# Reshaping a minibinder against a bacterial DinB-like protein

The target is a bacterial DinB-like domain-containing protein.

Target sequence: MVSEEQEFLLKALREAGDQLLEGLAELGEPDLRRRPCPDEWSLKEVIGHLRDAQALALEQVLAILDGRPLPHRDLDPLPEERAYREQDSGALLAEMARQRRRLMHLLWSLTDDEWRQAGRHPVRGEVSVVQLVRELAQHDLEHLWQVRRIKSSASEPQDGIV

Starting binder: MSFIDELSEEFKELIEKISKGDYEAFFSKEAISILAEYVKDLDEEDYEFLSSLAEDPEKLEELKEENKDSLKEKLFDIYTRILLHIFMRR

Co-folded model of the target and the binder:
């Protein structure tokens, strides 16, 4: 049996993930490719980043469960280095959704004891599964706001009729 | 973005600063008071902790000097839990 906090976090992740996917999946290539500013990610780059963050979180949870040190990678340079903006948007969305499903499937299977397990992070020291999940949920909220902001900026004056 | 509309203008300003990496924004009496207001119904221990800091600026400075990174992590955790709770309120 898992705690009320663990159930809350699972529901928050599912809801944030659903809103991210729904908000992104309705958009076409021009909207996904557009950068709001020259130095800001397009939504396509955000999609690839979310895929990477979910995959890393899954690897970190698995490492804790296996008694291995947590993997640590800097994800921020990857959208530019790997040119996510130039990749197929349907494939990126499918990969993001698949990584979310893999992560949620694992987390939903965890016992209360497994949620409390911790492992060694090379920079942060001891980190537990519950801490990782809480942080991932917050990360999702930050990108959900980013997605909504970028979508809102793209829809302005195109709907004007006068 | 309806859950953001439920937040005070002061809390929205804090969110904007934190989203840009300006974590120094946590260490003001105003920010701590905002967090205390929103955590009040979520966690009594966190509320008492934040209220004590809001009422005692010397204590806040002592904690900052003792271990600023630890204090930042605690404040960020409280901030995170508040936002997740508000997001899930329906």
């Amino acid at each position: 049996m898992v705690s009320e906090e663990q159930e809350f976090l699972l529901k928050a992740l599912r809801e944030a993930g659903d809103q991210l996917l729904e908000g992104l999946a309705e958009l076409g290539e021009p909207d996904l490719r557009r950068r709001p500013c020259p130095d800001e990610w397009s939504l396509k780059e955000v999609i690839g980043h979310l895929r990477d963050a979910q995959a890393l979180a899954l690897e970190q949870v698995l490492a804790i469960l296996d008694g291995r040190p947590l993997p640590h990678r800097d994800l921020d340079p990857l959208p530019e280095e790997r040119a996510y903006r130039e990749q197929d948007s349907g494939a990126l969305l499918a990969e993001m959704a698949r990584q979310r499903r893999r992560l949620m499937h694992l987390l939903w299977s965890l016992t209360d004891d497994e949620w409390r397990q911790a492992g060694r992070h090379p920079v942060r020291g001891e980190v537990s599964v519950v801490q990782l999940v809480r942080e991932l949920a917050q990360h999702d909220l930050e990108h959900l706001w980013q997605v909504r902001r970028i979508k809102s900026s793209a829809s302005e004056p195109q709907d004007g009729i006068v | 973005m309806s859950f953001i509309d439920e937040l005070s203008e002061e809390f929205k300003e804090l969110i904007e600063k934190i989203s840009k990496g300006d974590y120094e924004a946590f260490f003001s009496k105003e920010a701590i008071s905002i967090l205390a207001e929103y955590v009040k119904d979520l966690d009594e221990e966190d509320y008492e902790f934040l209220s004590s800091l809001a009422e005692d600026p010397e204590k806040l400075e002592e904690l900052k000097e003792e271990n600023k990174d630890s204090l930042k992590e605690k404040l960020f955790d409280i901030y995170t839990r508040i936002l997740l709770h508000i997001f899930m309120r329906r």

All structures and binding outcomes here are computed predictions, untested by experiment.

## 1. T80V and L83R

The binder substitutions T80V and L83R make predicted binding much weaker. In the binder's helix 6, T80 rests against target R134 and Q138, while L83 grazes target Q138 and L141. The mutant cannot be placed reliably, and neither change can be blamed alone.

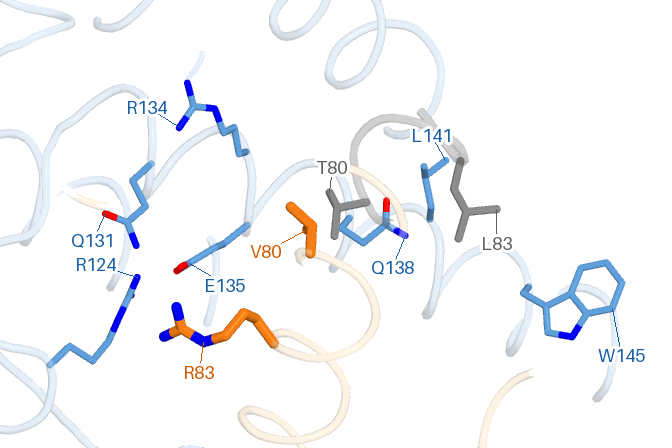
T80V and L83R near target R134, Q138 and L141, with old side chains gray, new ones orange and target residues blue. Only one of the repeated predictions is pictured each time, with dashes for its possible hydrogen bonds; only those that persist from model to model count as bonds in the text.

## 2. F87K

With F87K, predicted affinity falls sharply. The binder's helix 6 phenylalanine lies against target E15, A16, Q19, L141 and L144. Lysine yields no dependable complex, perhaps because a flexible, charged chain cannot cover the leucines as a ring does.

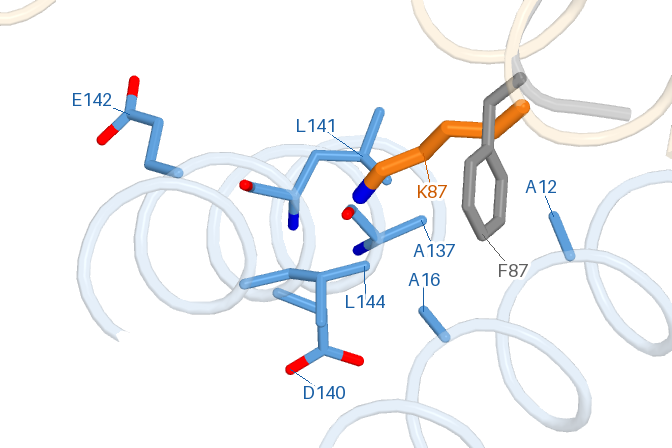
F87K overlaid on the parent's pose, near target A16, L141 and L144.

## 3. L84S

The L84S mutant is a far poorer predicted binder. Leucine, also on helix 6, nestles among target F8, A137 and L141. Serine is probably too small and polar for this hydrophobic patch, and no convincing binding mode emerges.

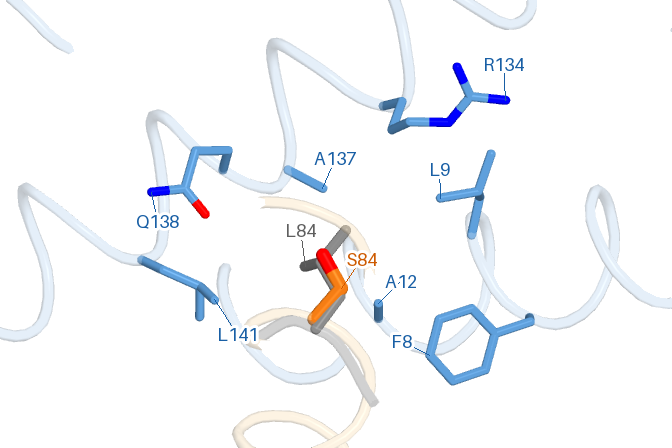
L84S overlaid on the parent's pose, near target F8, A137 and L141.

## 4. I4P, F87S and M88W

Together, I4P, F87S and M88W are expected to reduce affinity greatly. Binder loop residue I4 touches target W145, and M88 on helix 6 meets target F8, K11 and A12. The mutant's placement is uncertain, and any of the changes could be responsible.

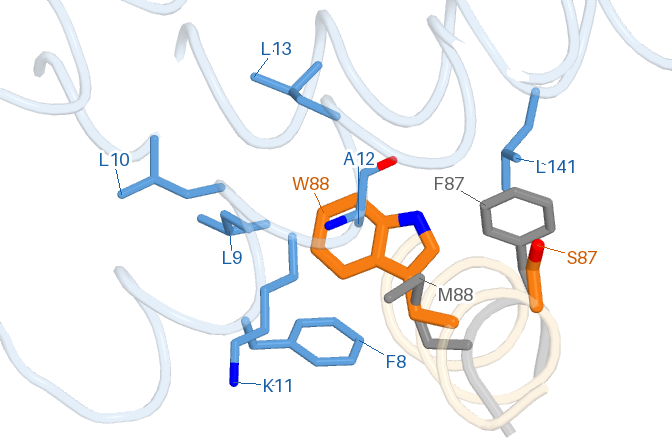
F87S and M88W overlaid on the parent's pose, near target F8, K11 and A12.

## 5. M88K

Predicted binding is much weaker with M88K, and no reliable complex results. This parent sequence may depend on methionine's packing against target F8, K11 and A12. Lysine could also bring positive charge near that K11.

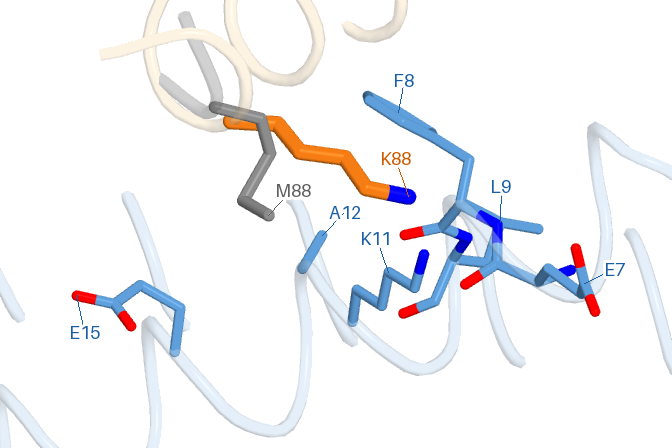
M88K overlaid on the parent's pose, near target F8, K11 and A12.

## 6. F87E

F87E makes predicted affinity fall steeply, leaving the binder's position unresolved. Glutamate might repel target E15, but since lysine also fares badly here, losing the hydrophobic ring is the simpler explanation.

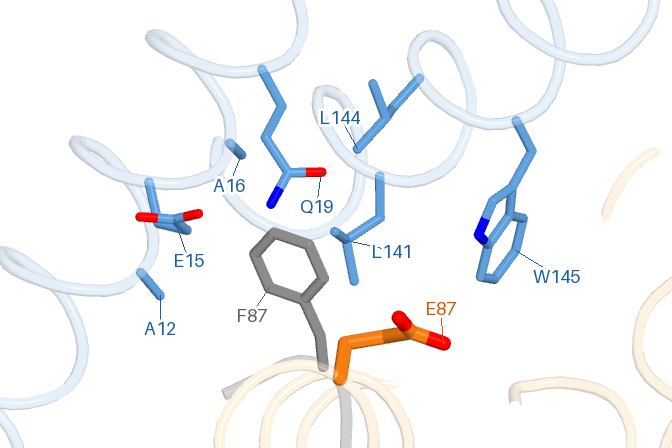
F87E overlaid on the parent's pose, near target E15, L141 and L144.

## 7. I4T, F87N and R90W

Combining I4T, F87N and R90W gives a much poorer predicted binder, with no trustworthy placement. Besides replacing the ring at 87 and altering the residue beside target W145, it removes the charge that lets the binder's terminal R90 form a salt bridge with target E15. These effects cannot be separated.

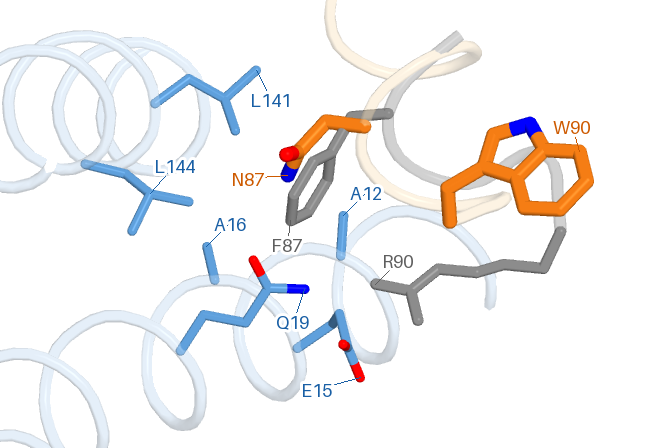
F87N and R90W overlaid on the parent's pose, near target E15, Q19 and L141.

## 8. I15V and L84F

Predicted affinity falls heavily with I15V and L84F, and the new contacts are unclear. Valine shortens a helix 1 side chain that touches target W145, while phenylalanine may crowd the patch at target F8, A137 and L141.

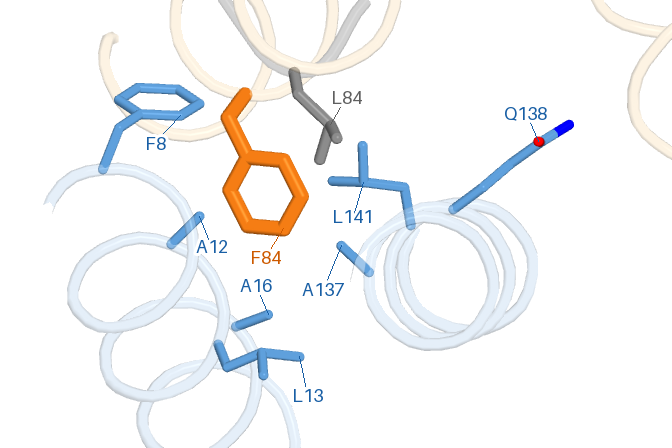
L84F beside target F8, A137 and L141.

## 9. F3I

F3I is expected to reduce affinity substantially. Binder loop residue F3 only brushes target R148, so its contacts do not explain why the mutant lacks a credible binding mode. The starting design remains the parent sequence.

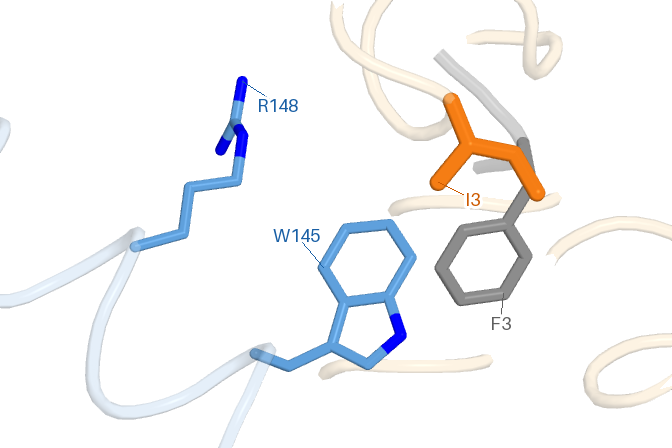
F3I beside target W145 and R148.

## 10. E73Q, F76Y and T80G

With E73Q, F76Y and T80G, all on helix 6, predicted binding is stronger. Binder Y76 keeps the packing against target Q138 and adds a backbone-involving hydrogen bond to it. Binder Q73 lightly approaches target R124, Q131 and E135, where glutamate had no steady partner. Glycine gives up most of threonine's contact with target R134 and Q138.

The added bond, or less negative charge near target E135, may help, but no substitution is isolated. All three carry forward.

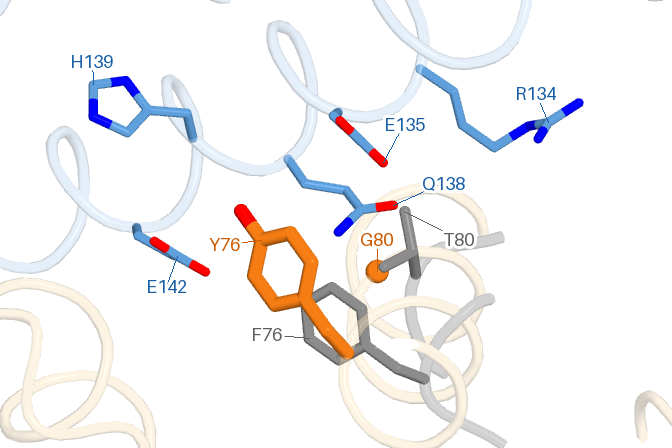
F76Y and T80G beside target R134, Q138 and E142.

## 11. I4Y and E16L

Adding I4Y and E16L makes predicted affinity rise sharply. Like isoleucine, binder Y4 lies against target W145 and R148, but it also reaches target L144 and hydrogen bonds to the backbone of target L141 and W145. In helix 1, leucine trades glutamate's faint contact with target W145 for packing against target R149. Binder S2 also gains a hydrogen bond to target R148.

Tyrosine's ring and hydroxyl plausibly anchor the loop, although leucine may share the credit. Both join the parent sequence.

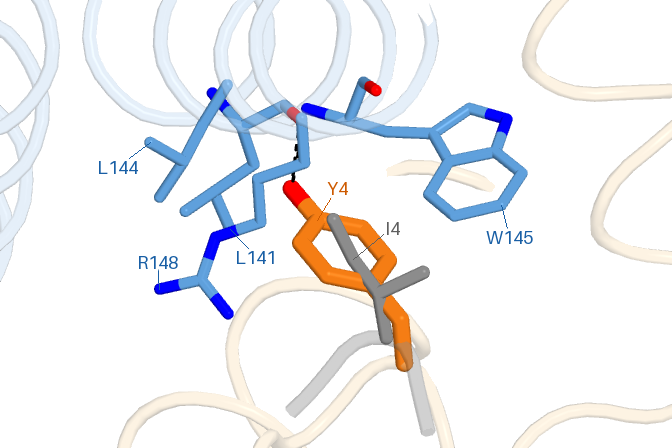
I4Y beside target L141, L144, W145 and R148.

## 12. K12M

K12M gives a poorer predicted binder and is dropped. This helix 1 position still touches target W145 but loses its backbone hydrogen bond there. Binder Y4 also loses its bonds to the target backbone, and binder Y79 its bond to target E142. New packing between binder Y76 and that glutamate apparently cannot compensate.

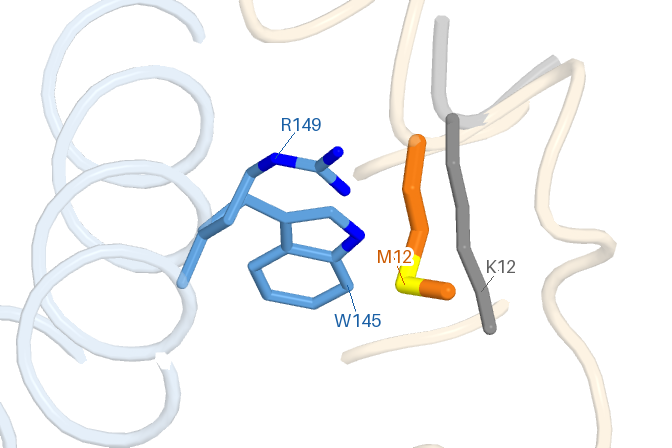
K12M beside target W145 and R149.

## 13. F3S and L84Y

Predicted binding becomes far weaker with F3S and L84Y, and no dependable complex appears. Binder F3 now rests on target L141, so serine would sacrifice hydrophobic contact. Tyrosine may be too bulky for leucine's place among target F8, A137 and L141.

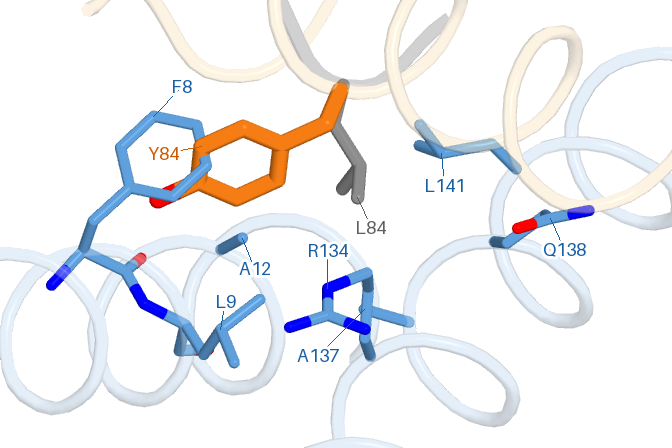
L84Y overlaid on the parent's pose, near target F8, A137 and L141.

## 14. M88K

In the current parent sequence, M88K is expected to enhance affinity, and it is kept. Lysine retains methionine's contact with target F8 but leaves target K11 and A12. Elsewhere, binder L16 and S19 gain packing against target Q146, and binder I18 against target E142. Binder Y76 and Y79 lose contacts with that glutamate, as does binder L84 with target L141.

The same substitution is costly in mutant 5. Perhaps the intervening changes anchor the binder well enough to let it settle differently.

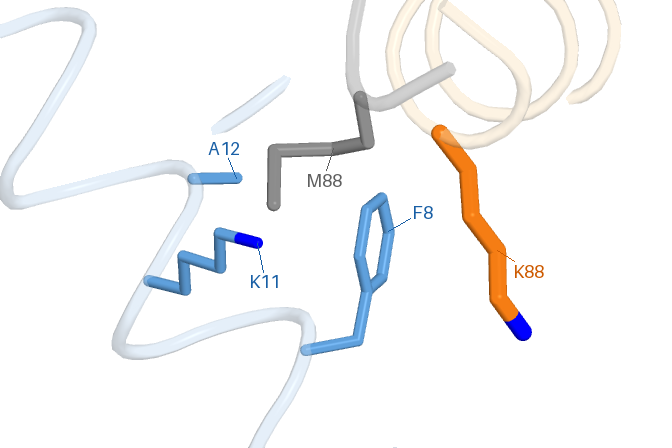
M88K beside target F8, K11 and A12.

## 15. D69E, Q73N and K88D

The mutant carrying D69E, Q73N and K88D is a far poorer predicted binder. On helix 6, position 69 loses contact with target V123. Binder Q73 now hydrogen bonds to target R124 and E135, and asparagine, probably too short, loses those bonds. Binder D88 still touches target F8, though its reversed charge may also matter.

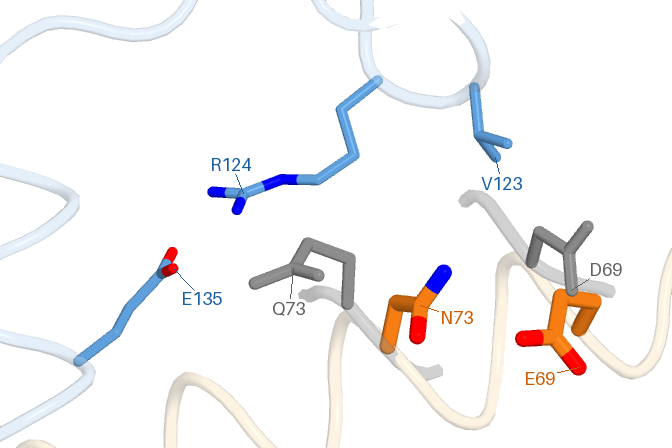
Q73N and D69E beside target V123, R124 and E135.

## 16. D77N and Y79W

Under D77N and Y79W, predicted affinity falls steeply and the binding mode becomes uncertain. On helix 6, asparagine should ease repulsion from target E135, but tryptophan lacks the hydroxyl available for Y79's hydrogen bond to target E142. That loss or the added bulk may dominate, though neither substitution is tested alone.

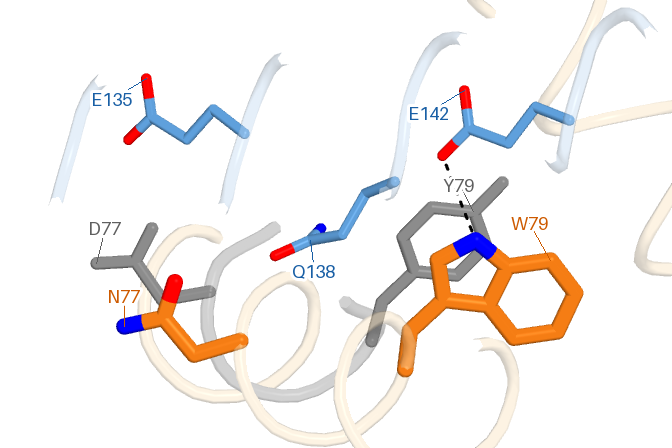
Y79W and D77N beside target E135, Q138 and E142.

## 17. F87D

F87D leaves predicted binding much weaker, with no reliable placement. The parent's ring now sits among target F8, A12, E15 and L141. Aspartate, like lysine and glutamate, presumably cannot replace its broad nonpolar surface.

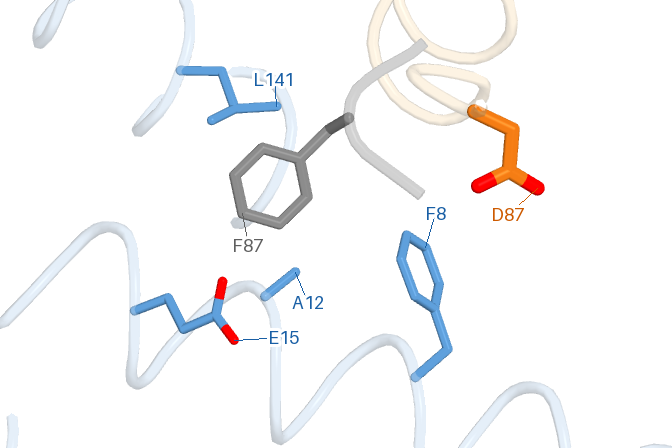
F87D overlaid on the parent's pose, near target F8, A12, E15 and L141.

## 18. Y4I, E55D and F87D

Y4I, E55D and F87D together are expected to reduce affinity greatly. Binder I4 touches only target W145, without tyrosine's hydrogen bonds, and binder D87 touches only target L141. Position 55, on helix 4, has no steady target contact before or after, so the other changes are likelier causes.

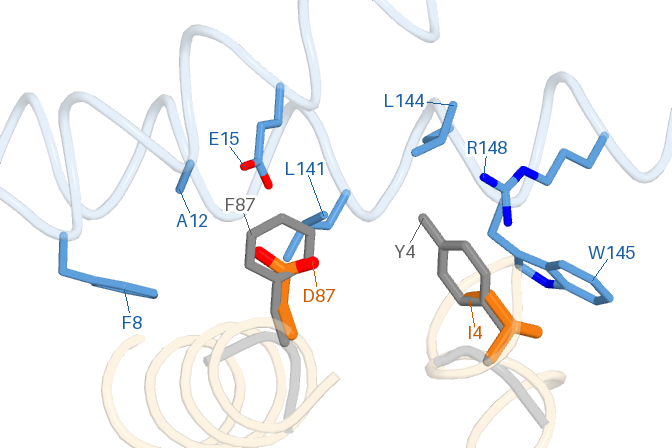
Y4I and F87D beside target F8, L141, W145 and R148.

## The final design and what the target favors

Mutant 14 is the best overall and a far better predicted binder than the start. It carries I4Y, E16L, E73Q, F76Y, T80G and M88K.

Final sequence: MSFYDELSEEFKELILKISKGDYEAFFSKEAISILAEYVKDLDEEDYEFLSSLAEDPEKLEELKEENKDSLKQKLYDIYGRILLHIFKRR

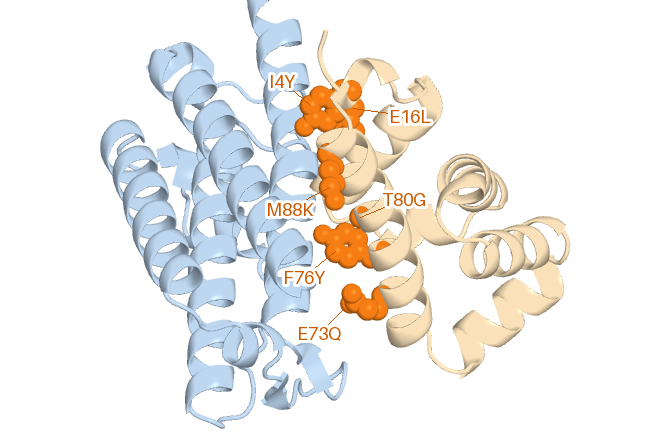
The final complex, with the target pale blue, the binder pale orange and side chains that differ from the start as orange spheres.

The predictions favor hydrophobic cover around target F8, A137 and L141, supplied by binder L84 and F87. Around target W145, they favor tyrosine at binder position 4, which combines packing with hydrogen bonding, supported by binder F3, K12, I15 and L16. They also favor designs with hydrogen-bonding residues along helix 6: Q73 facing target R124 and E135, Y76 facing target Q138, and Y79 facing target E142. Several of these preferences rest on combined substitutions.

On the binder, the predictions argue against charged or small polar residues at 87, serine and probably aromatic bulk at 84, and replacing F3 or K12. Lysine at 88 is favored only in the improved parent sequence, so a substitution can be worth retesting once the interface has changed.